# Mutating an antibody Fv against a Chloroflexota cyclic nucleotide-binding domain-containing protein

Target sequence: MSNQVRVFESSTDGENIAAGHVIFSQGDHGDKMYAVQSGEVDILFNGKVVETVGEGGIFGEMAIIDEAPRSAGAVARTDCKIVPVDQKRFLYMVQNTPFFAISVMRVISQRVRKLDRLSYESEQK

Starting Fv: VH: QVQLVQSGAEVKKPGASVKVSCKASGYTFTSYAMHWVRQAPGQGLEWIGKIGTKDDDTHFNQKFEDRATLTVDRSTSTVYMELSSLRSEDTAVYYCAKLYYYEGSYWGQGTTVTVSS VL: DIQMTQSPSSLSASVGDRVTITCRTSGNIKNNLAWYQQKPGKAPKLLIYNAKTLQDAVPSRFSGSGSGTDYTLTISSLQPEDFATYYCQHYYNYPFTFGGGTKVEIK

This is the structural model for those sequences.
């Protein structure tokens, strides 16, 4: 099931971002998440890339959910087109396209499982 | 290791065209745009433009937009910059560059293009 | 298009001197700024990105500061190998632009 295609493709406010552009830094205050329409975005924790988010992916979603400072940084790995999504727009999308909420929760679930696996592997070393 | 290897020096007459190649290795070629920068003798750096190596998307310095063409051959990981209607002011060293700052930036060795009558 | 005004265009200094180079932009570039060092006959070498972050293997005597439209490169104690031309460059949006350069010469 393509959980982000319509949301990302229908937006007219996608922003062109040059490779190397810092979208936000770890520890920043932020109030938006982002969807990737094209290109790749690196997610950085303590200066190291922990994930690369491609077309159809999302990042920065925790700013919508828990309002804490950015837990990671985000830098365009390639030229990108990204769509900013604030909380108001997020709620509008959930109301009008409920599967959007499922797709966001799936991303979070996959990231939690990945972190559990990496934590276990680090302890085995 | 990231390497950008450019074609050799060129001598051209005014009105001609030049095509400079830049062969990339040591990284995932389609993940990064390729940029072109030139430097005339005794002058500063001048950004010419970029090409997205996956989607061929281009942006140019307005000064070059009507004369510069960027193309990509993905099968050989090579980018080409063609500059037409050359003038003596186009005499410069031309660099290709991969600009992804937190892992460093990488530049080709430069290609000297001389335009003289 | 964002214009970059770099100053001074040249300076003379002695080994051990503190050197300050400034870069002003015509619009807010939100720290999307790089500093390069270039020696004659060589490609530019990245020193600093994101306005303040040192590239790996760059000596700690180099530092970047500033925000918004005003940025500064500082060399705290000039060394013989630091005589070069320095450029700022923004990567906030297209087109990218470079500052005019600052040639640092031995006194």
């Amino acid at each position: 099931m393509s959980n982000q295609v319509r949301v990302f493709e229908s937006s007219t406010d996608g922003e062109n971002i040059a490779a190397g552009h810092v979208i936000f830094s770890q520890g920043d205050h932020g109030d938006k998440m982002y969807a990737v329409q094209s290109g790749e975005v690196d997610i950085l924790f303590n200066g190291k890339v922990v994930e690369t988010v491609g077309e159809g992916g999302i990042f920065g979603e925790m700013a919508i959910i828990d309002e804490a400072p950015r837990s990671a940084g985000a830098v365009a790995r390639t030229d990108c087109k990204i769509v900013p999504v604030d909380q108001k727009r997020f709620l509008y999308m959930v109301q009008n396209t409920p599967f959007f909420a499922i797709s966001v929760m799936r991303v979070i679930s996959q990231r939690v499982r990945k972190l559990d696996r990496l934590s276990y592997e680090s302890e085995q070393k | 290791q990231v390497q950008l290897v450019q074609s050799g020096a060129e001598v051209k007459k005014p009105g001609a065209s030049v095509k400079v190649s830049c062969k990339a290795s040591g990284y995932t070629f389609t993940s990064y745009a390729m940029h072109w920068v030139r430097q005339a003798p005794g002058q500063g750096l001048e950004w010419i433009g970029k090409i997205g190596t996956k989607d061929d998307d281009t942006h140019f310095n307005q000064k070059f937009e009507d004369r510069a063409t960027l193309t990509v051959d993905r099968s050989t990981s090579t980018v080409y910059m063609e500059l037409s209607s050359l003038r003596s002011e186009d005499t410069a060293v031309y660099y290709c560059a991969k600009l992804y700052y937190y892992e460093g930036s990488y530049w080709g060795q430069g290609t000297t293009v001389t335009v003289s009558s | 298009d964002i214009q970059m005004t770099q100053s001074p265009s040249s300076l003379s200094a002695s080994v051990g001197d503190r050197v300050t180079i400034t870069c002003r932009t015509s619009g807010n570039i939100k720290n999307n700024l790089a500093w390069y060092q270039q020696k004659p006959g060589k490609a530019p070498k990245l020193l600093i990105y994101n306005a303040k972050t040192l590239q790996d293997a760059v000596p700690s005597r180099f530092s970047g500061s500033g925000s918004g439209t005003d940025y500064t490169l500082t060399i705290s104690s000039l060394q013989p190998e630091d005589f070069a031309t320095y450029y700022c460059q923004h990567y906030y949006n297209y087109p990218f632009t470079f500052g005019g350069g600052t040639k640092v010469e031995i006194k």

In the starting model, the Fv sat over the target's A18–V22 loop and a neighbouring stretch from V75 to D79. The light chain covered the loop, while CDR-H3 reached toward target D42, L44, V75 and R77. Heavy-chain K50 formed a salt bridge with target D79, which also lay close to the like-charged heavy-chain D57.

Residues are numbered sequentially along each chain, not by an antibody scheme. All structures were predicted, and every effect on binding was computed from them rather than measured.

## 1. Heavy-chain Y101R

Y101, in CDR-H3, only grazed target G20. With arginine there, the candidate ranked far worse than the starting design and had no reliable pose. So small a contact hardly explains this, though a positive charge may have been unwelcome in a loop that approached target R77.

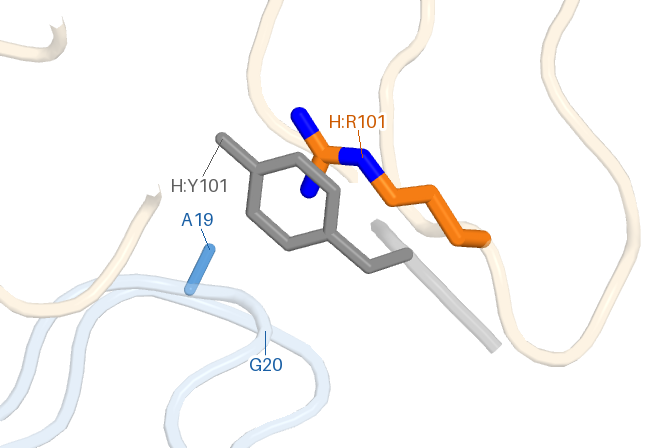
Heavy-chain Y101R near target A19 and G20, with the old side chain gray, the new one orange and target residues blue. Throughout, dashed lines are the polar contacts of just the one model drawn; the text counts only contacts that most of the models share.

## 2. Heavy-chain Y32Q

In CDR-H1, Y32 lay against target R77 and hydrogen-bonded to it. Glutamine was predicted to strengthen binding, and this candidate became the current lead. Q32 made no persistent target contact, so the contacts leave the gain unexplained; the tyrosine's hold on R77 was apparently dispensable.

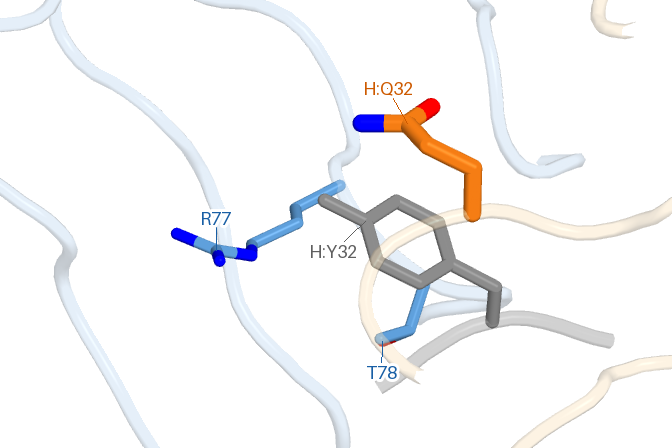
Heavy-chain Y32Q with target R77 and T78.

## 3. Heavy-chain Y100F

Y100, in CDR-H3, packed against target G20, V75 and R77 and hydrogen-bonded to D42. Removing its hydroxyl was predicted to stabilize the complex, and the mutation joined Y32Q in the current lead. F100 lost the D42 bond and rested on A19, G20, A76 and R77. The ring may have settled more comfortably against these small residues and the arginine's stalk without a polar tip to satisfy.

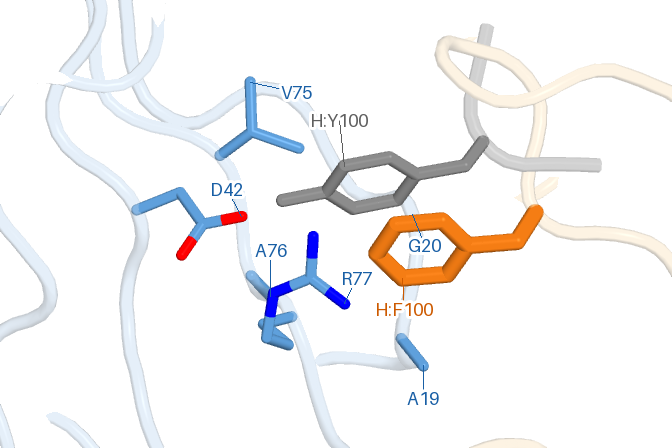
Heavy-chain Y100F among target A19, G20, D42, V75, A76 and R77.

## 4. Heavy-chain Y102K

Further along CDR-H3, Y102 leaned on target L44 in the current lead. Lysine was predicted to weaken binding greatly, and the Fv could not be placed with confidence. A charged amine was probably a poor partner for the hydrophobic surface around L44 and V75.

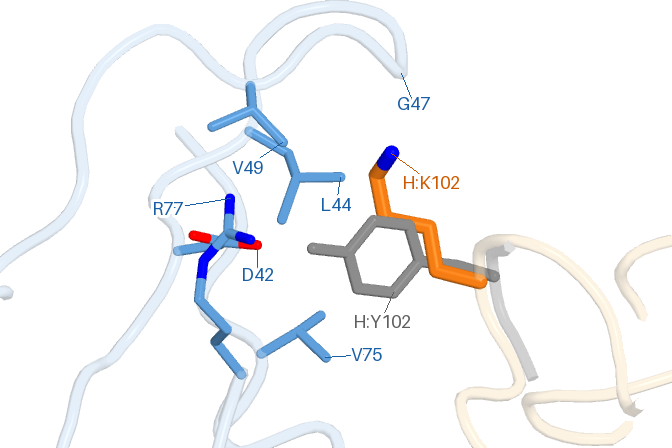
Heavy-chain Y102K with target D42, L44, G47, V49, V75 and R77.

## 5. Light-chain N32L and Y94N

N32, in CDR-L1, touched target H21 and hydrogen-bonded to the V22 backbone. Y94, in CDR-L3, packed against A18 and D79 and hydrogen-bonded to the latter. The pair ranked far worse than the current lead, with no dependable pose. Leucine has no side-chain hydrogen bonds to offer and asparagine lacks tyrosine's reach, so either mutation could have been responsible.

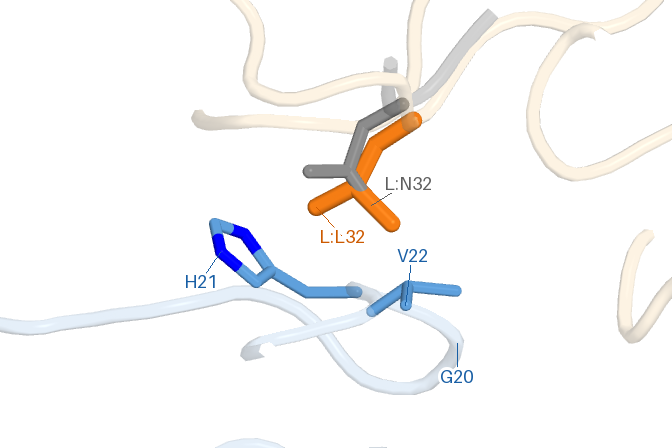
Light-chain N32L, laid onto the earlier design's pose, with target G20, H21 and V22.

## 6. Heavy-chain F100I and E103G

F100 rested on target A19, G20, A76 and R77, while its CDR-H3 neighbour E103 formed a salt bridge with R77. Together, the mutations were predicted to destabilize the complex severely, leaving its arrangement uncertain. Losing the flat ring, losing the charge pair or loosening the loop with glycine could each have contributed.

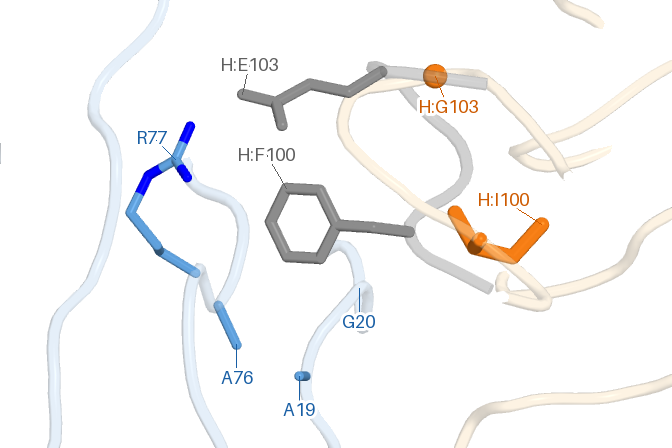
Heavy-chain F100I and E103G, laid onto the earlier design's pose, with target A19, G20, A76 and R77.

## 7. Light-chain Y94P

Here Y94, with its packing on target A18 and D79 and its hydrogen bond to D79, was mutated alone. The candidate ranked far worse and gave no trustworthy pose. Like asparagine, proline probably could not span both target residues, and it may also have distorted CDR-L3.

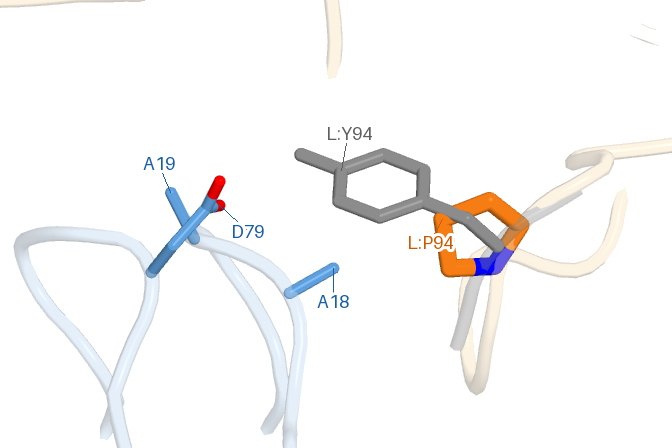
Light-chain Y94P, laid onto the earlier design's pose, with target A18, A19 and D79.

## 8. Light-chain K30W and N93L

K30, in CDR-L1, brushed target V22, and N93, in CDR-L3, lightly touched N16 and A18. Predicted binding weakened sharply with the double mutation, and no convincing pose emerged. Such faint contacts do not account for this, although both mutations put hydrophobic groups at a rim that may prefer polar ones.

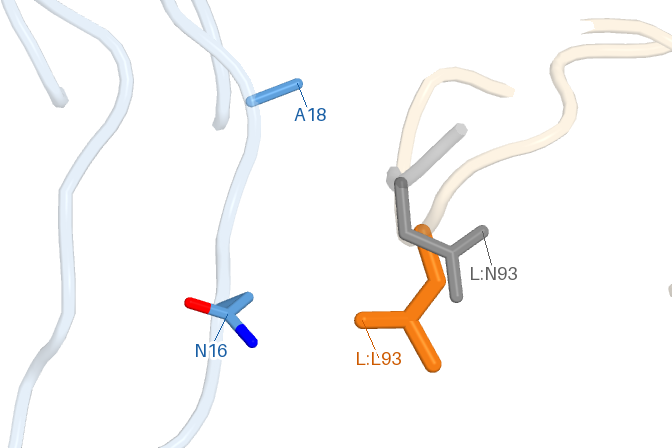
Light-chain N93L beside target N16 and A18.

## 9. Heavy-chain Y102R and light-chain N50P

Heavy-chain Y102 contacted target L44; light-chain N50, in CDR-L2, packed against V22 and hydrogen-bonded to S25. This combination ranked far worse than the current lead, and its placement was unreliable. Arginine may have shared lysine's difficulty at 102, but proline also removed a hydrogen-bonding side chain, and the effects could not be separated.

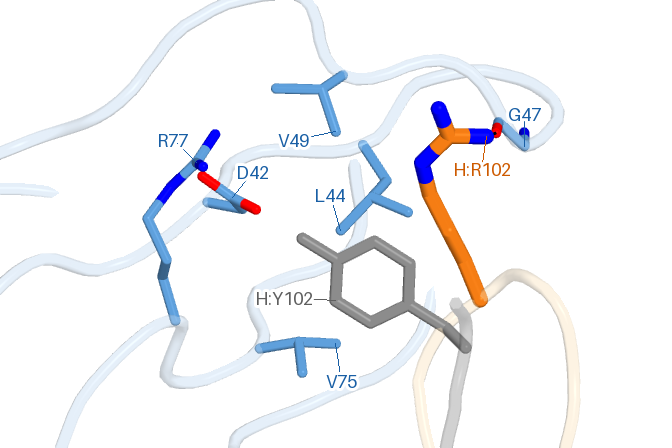
Heavy-chain Y102R with target D42, L44, G47, V49, V75 and R77.

## 10. Light-chain Y92T

Y92, in CDR-L3, lay against target H21 and hydrogen-bonded to it through the backbone. Threonine was predicted to weaken binding. The backbone bond survived but the packing did not, suggesting that the ring made a contribution of its own.

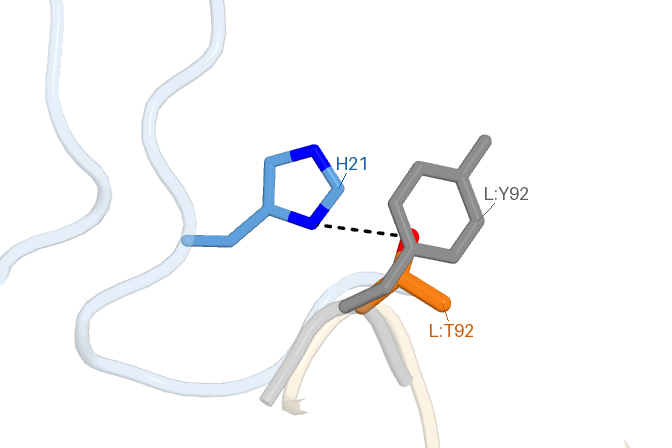
Light-chain Y92T beside target H21.

## 11. Light-chain Y91T

The adjacent Y91 covered target G20 and H21. With threonine in its place, the candidate ranked worse. T91 only skimmed those residues, and a new backbone hydrogen bond between heavy-chain S31 and target R77 did not compensate. Threonine was probably too short to fill the space over the glycine.

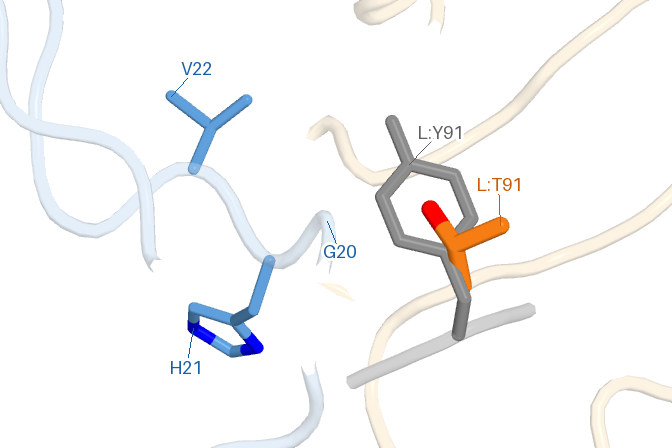
Light-chain Y91T with target G20, H21 and V22.

## 12. Light-chain N93P

N93 made only glancing contact with target N16 and A18. Proline was predicted to destabilize the complex greatly, and no pose could be trusted. The lost contacts explain little; as with the earlier leucine, removing asparagine may have disturbed the loop that presents Y91, Y92 and Y94.

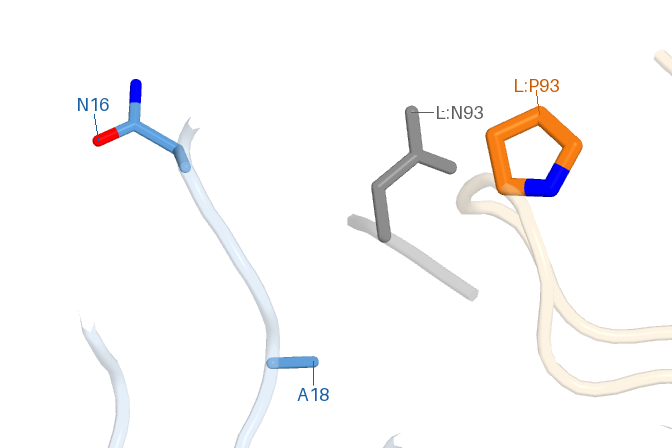
Light-chain N93P beside target N16 and A18.

## 13. Light-chain N32S

N32 still touched target H21 and hydrogen-bonded to the V22 backbone. Serine was predicted to strengthen binding and was carried into the current lead. S32 hydrogen-bonded to H21, and light-chain Y92 gained packing on target E15 and I17, although the light-chain N50 bond to S25 and the Y92 backbone bond to H21 disappeared. A smaller residue that remained polar, unlike leucine, may have let the light chain reseat.

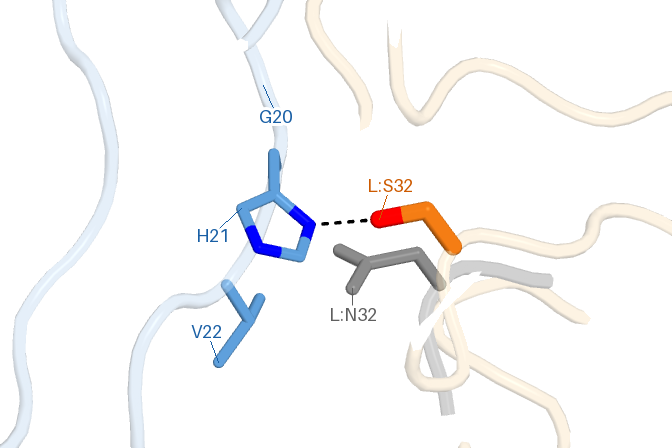
Light-chain N32S with target G20, H21 and V22.

## 14. Heavy-chain Y101L and Y102M

In the current lead, Y101 had no lasting target contact, while Y102 packed against target L44 and V75. The double mutant ranked better and took over as the current lead. L101 still made no steady contact, and M102 retained only V75, so added packing does not explain the gain. Uncharged, hydrophobic residues may have suited this loop where lysine and arginine did not, but neither mutation can be credited alone.

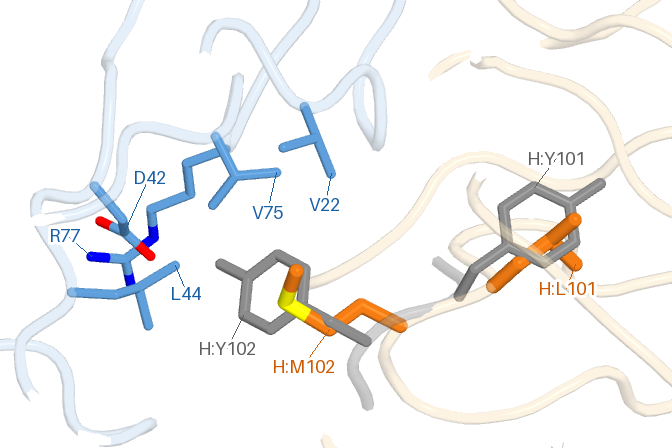
Heavy-chain Y101L and Y102M with target V22, D42, L44, V75 and R77.

## 15. Light-chain Y91F

Y91 continued to cover target G20 and H21. Trimming it to phenylalanine was predicted to weaken binding. F91 packed against the same residues, so the contacts offer no explanation. Since threonine also fell short, both the ring and its hydroxyl may have mattered.

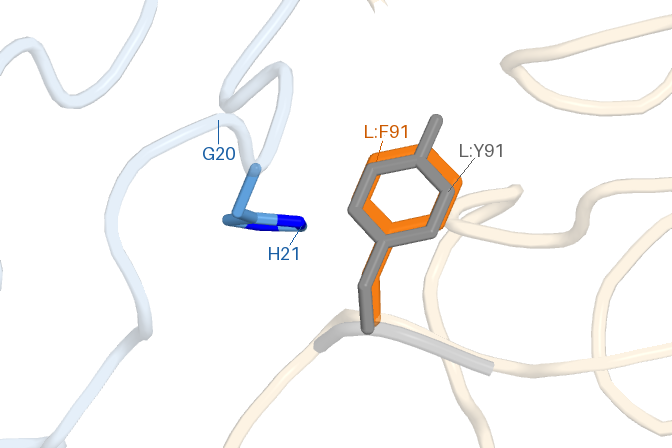
Light-chain Y91F with target G20 and H21.

## 16. Heavy-chain T53P

T53, in CDR-H2, had no stable contact with the target. Proline left the ranking essentially unchanged, and the current lead was retained. P53 also stayed clear of the target, consistent with a position outside the interface.

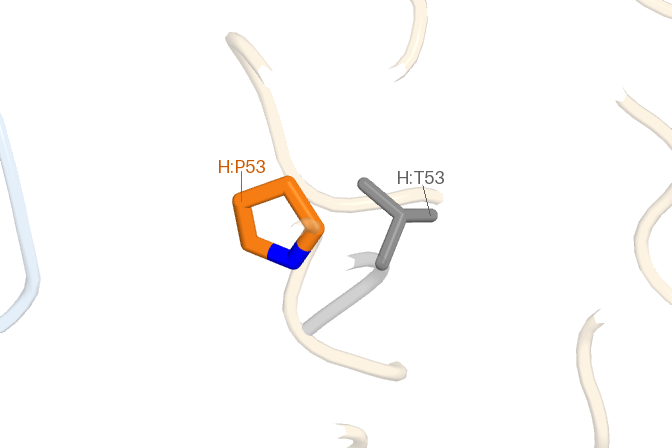
Heavy-chain T53P, with no target residue close enough to be drawn.

## The final design

The best design was candidate 14, carrying heavy-chain Y32Q, Y100F, Y101L and Y102M and light-chain N32S. It ranked far better than the start, and its interface was predicted with confidence.

Final Fv: VH: QVQLVQSGAEVKKPGASVKVSCKASGYTFTSQAMHWVRQAPGQGLEWIGKIGTKDDDTHFNQKFEDRATLTVDRSTSTVYMELSSLRSEDTAVYYCAKLFLMEGSYWGQGTTVTVSS VL: DIQMTQSPSSLSASVGDRVTITCRTSGNIKNSLAWYQQKPGKAPKLLIYNAKTLQDAVPSRFSGSGSGTDYTLTISSLQPEDFATYYCQHYYNYPFTFGGGTKVEIK

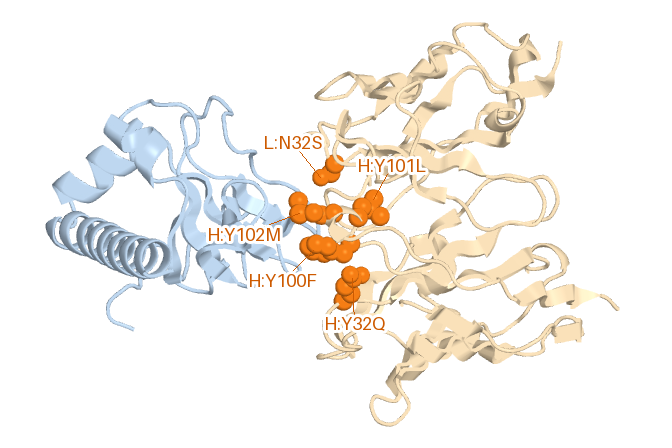
The whole final complex, with the target pale blue, the binder pale orange and side chains that differ from the start as orange spheres.

## What this target wants from a binder

The predictions favored aromatic cover over the target's A18–H21 loop. In the final model, light-chain Y91 lay on G20 and H21, Y92 on E15, I17 and H21, and Y94 on A18 and D79. Y92 also hydrogen-bonded to E15 and the A18 backbone, and Y94 to D79. Tyrosine was preferred to every replacement tried at these positions. Nearby, a small polar residue at light-chain 32 suited target H21.

In the heavy chain, the models favored phenylalanine at 100, against target A19, G20 and R77, and uncharged, hydrophobic residues at 101 and 102, the latter touching V75. Salt bridges joined heavy-chain K50 to target D79 and light-chain K30 to target E15, while light-chain N50 and F96 packed against V22 and A18 respectively. None of these residues was mutated alone.

The predictions argued against positive charge at heavy-chain 101 or 102, proline at light-chain 93 or 94, and shrinking the CDR-L3 tyrosines. They did not require preserving every hydrogen bond: those from heavy-chain Y32 and Y100 were both lost in candidates that ranked better.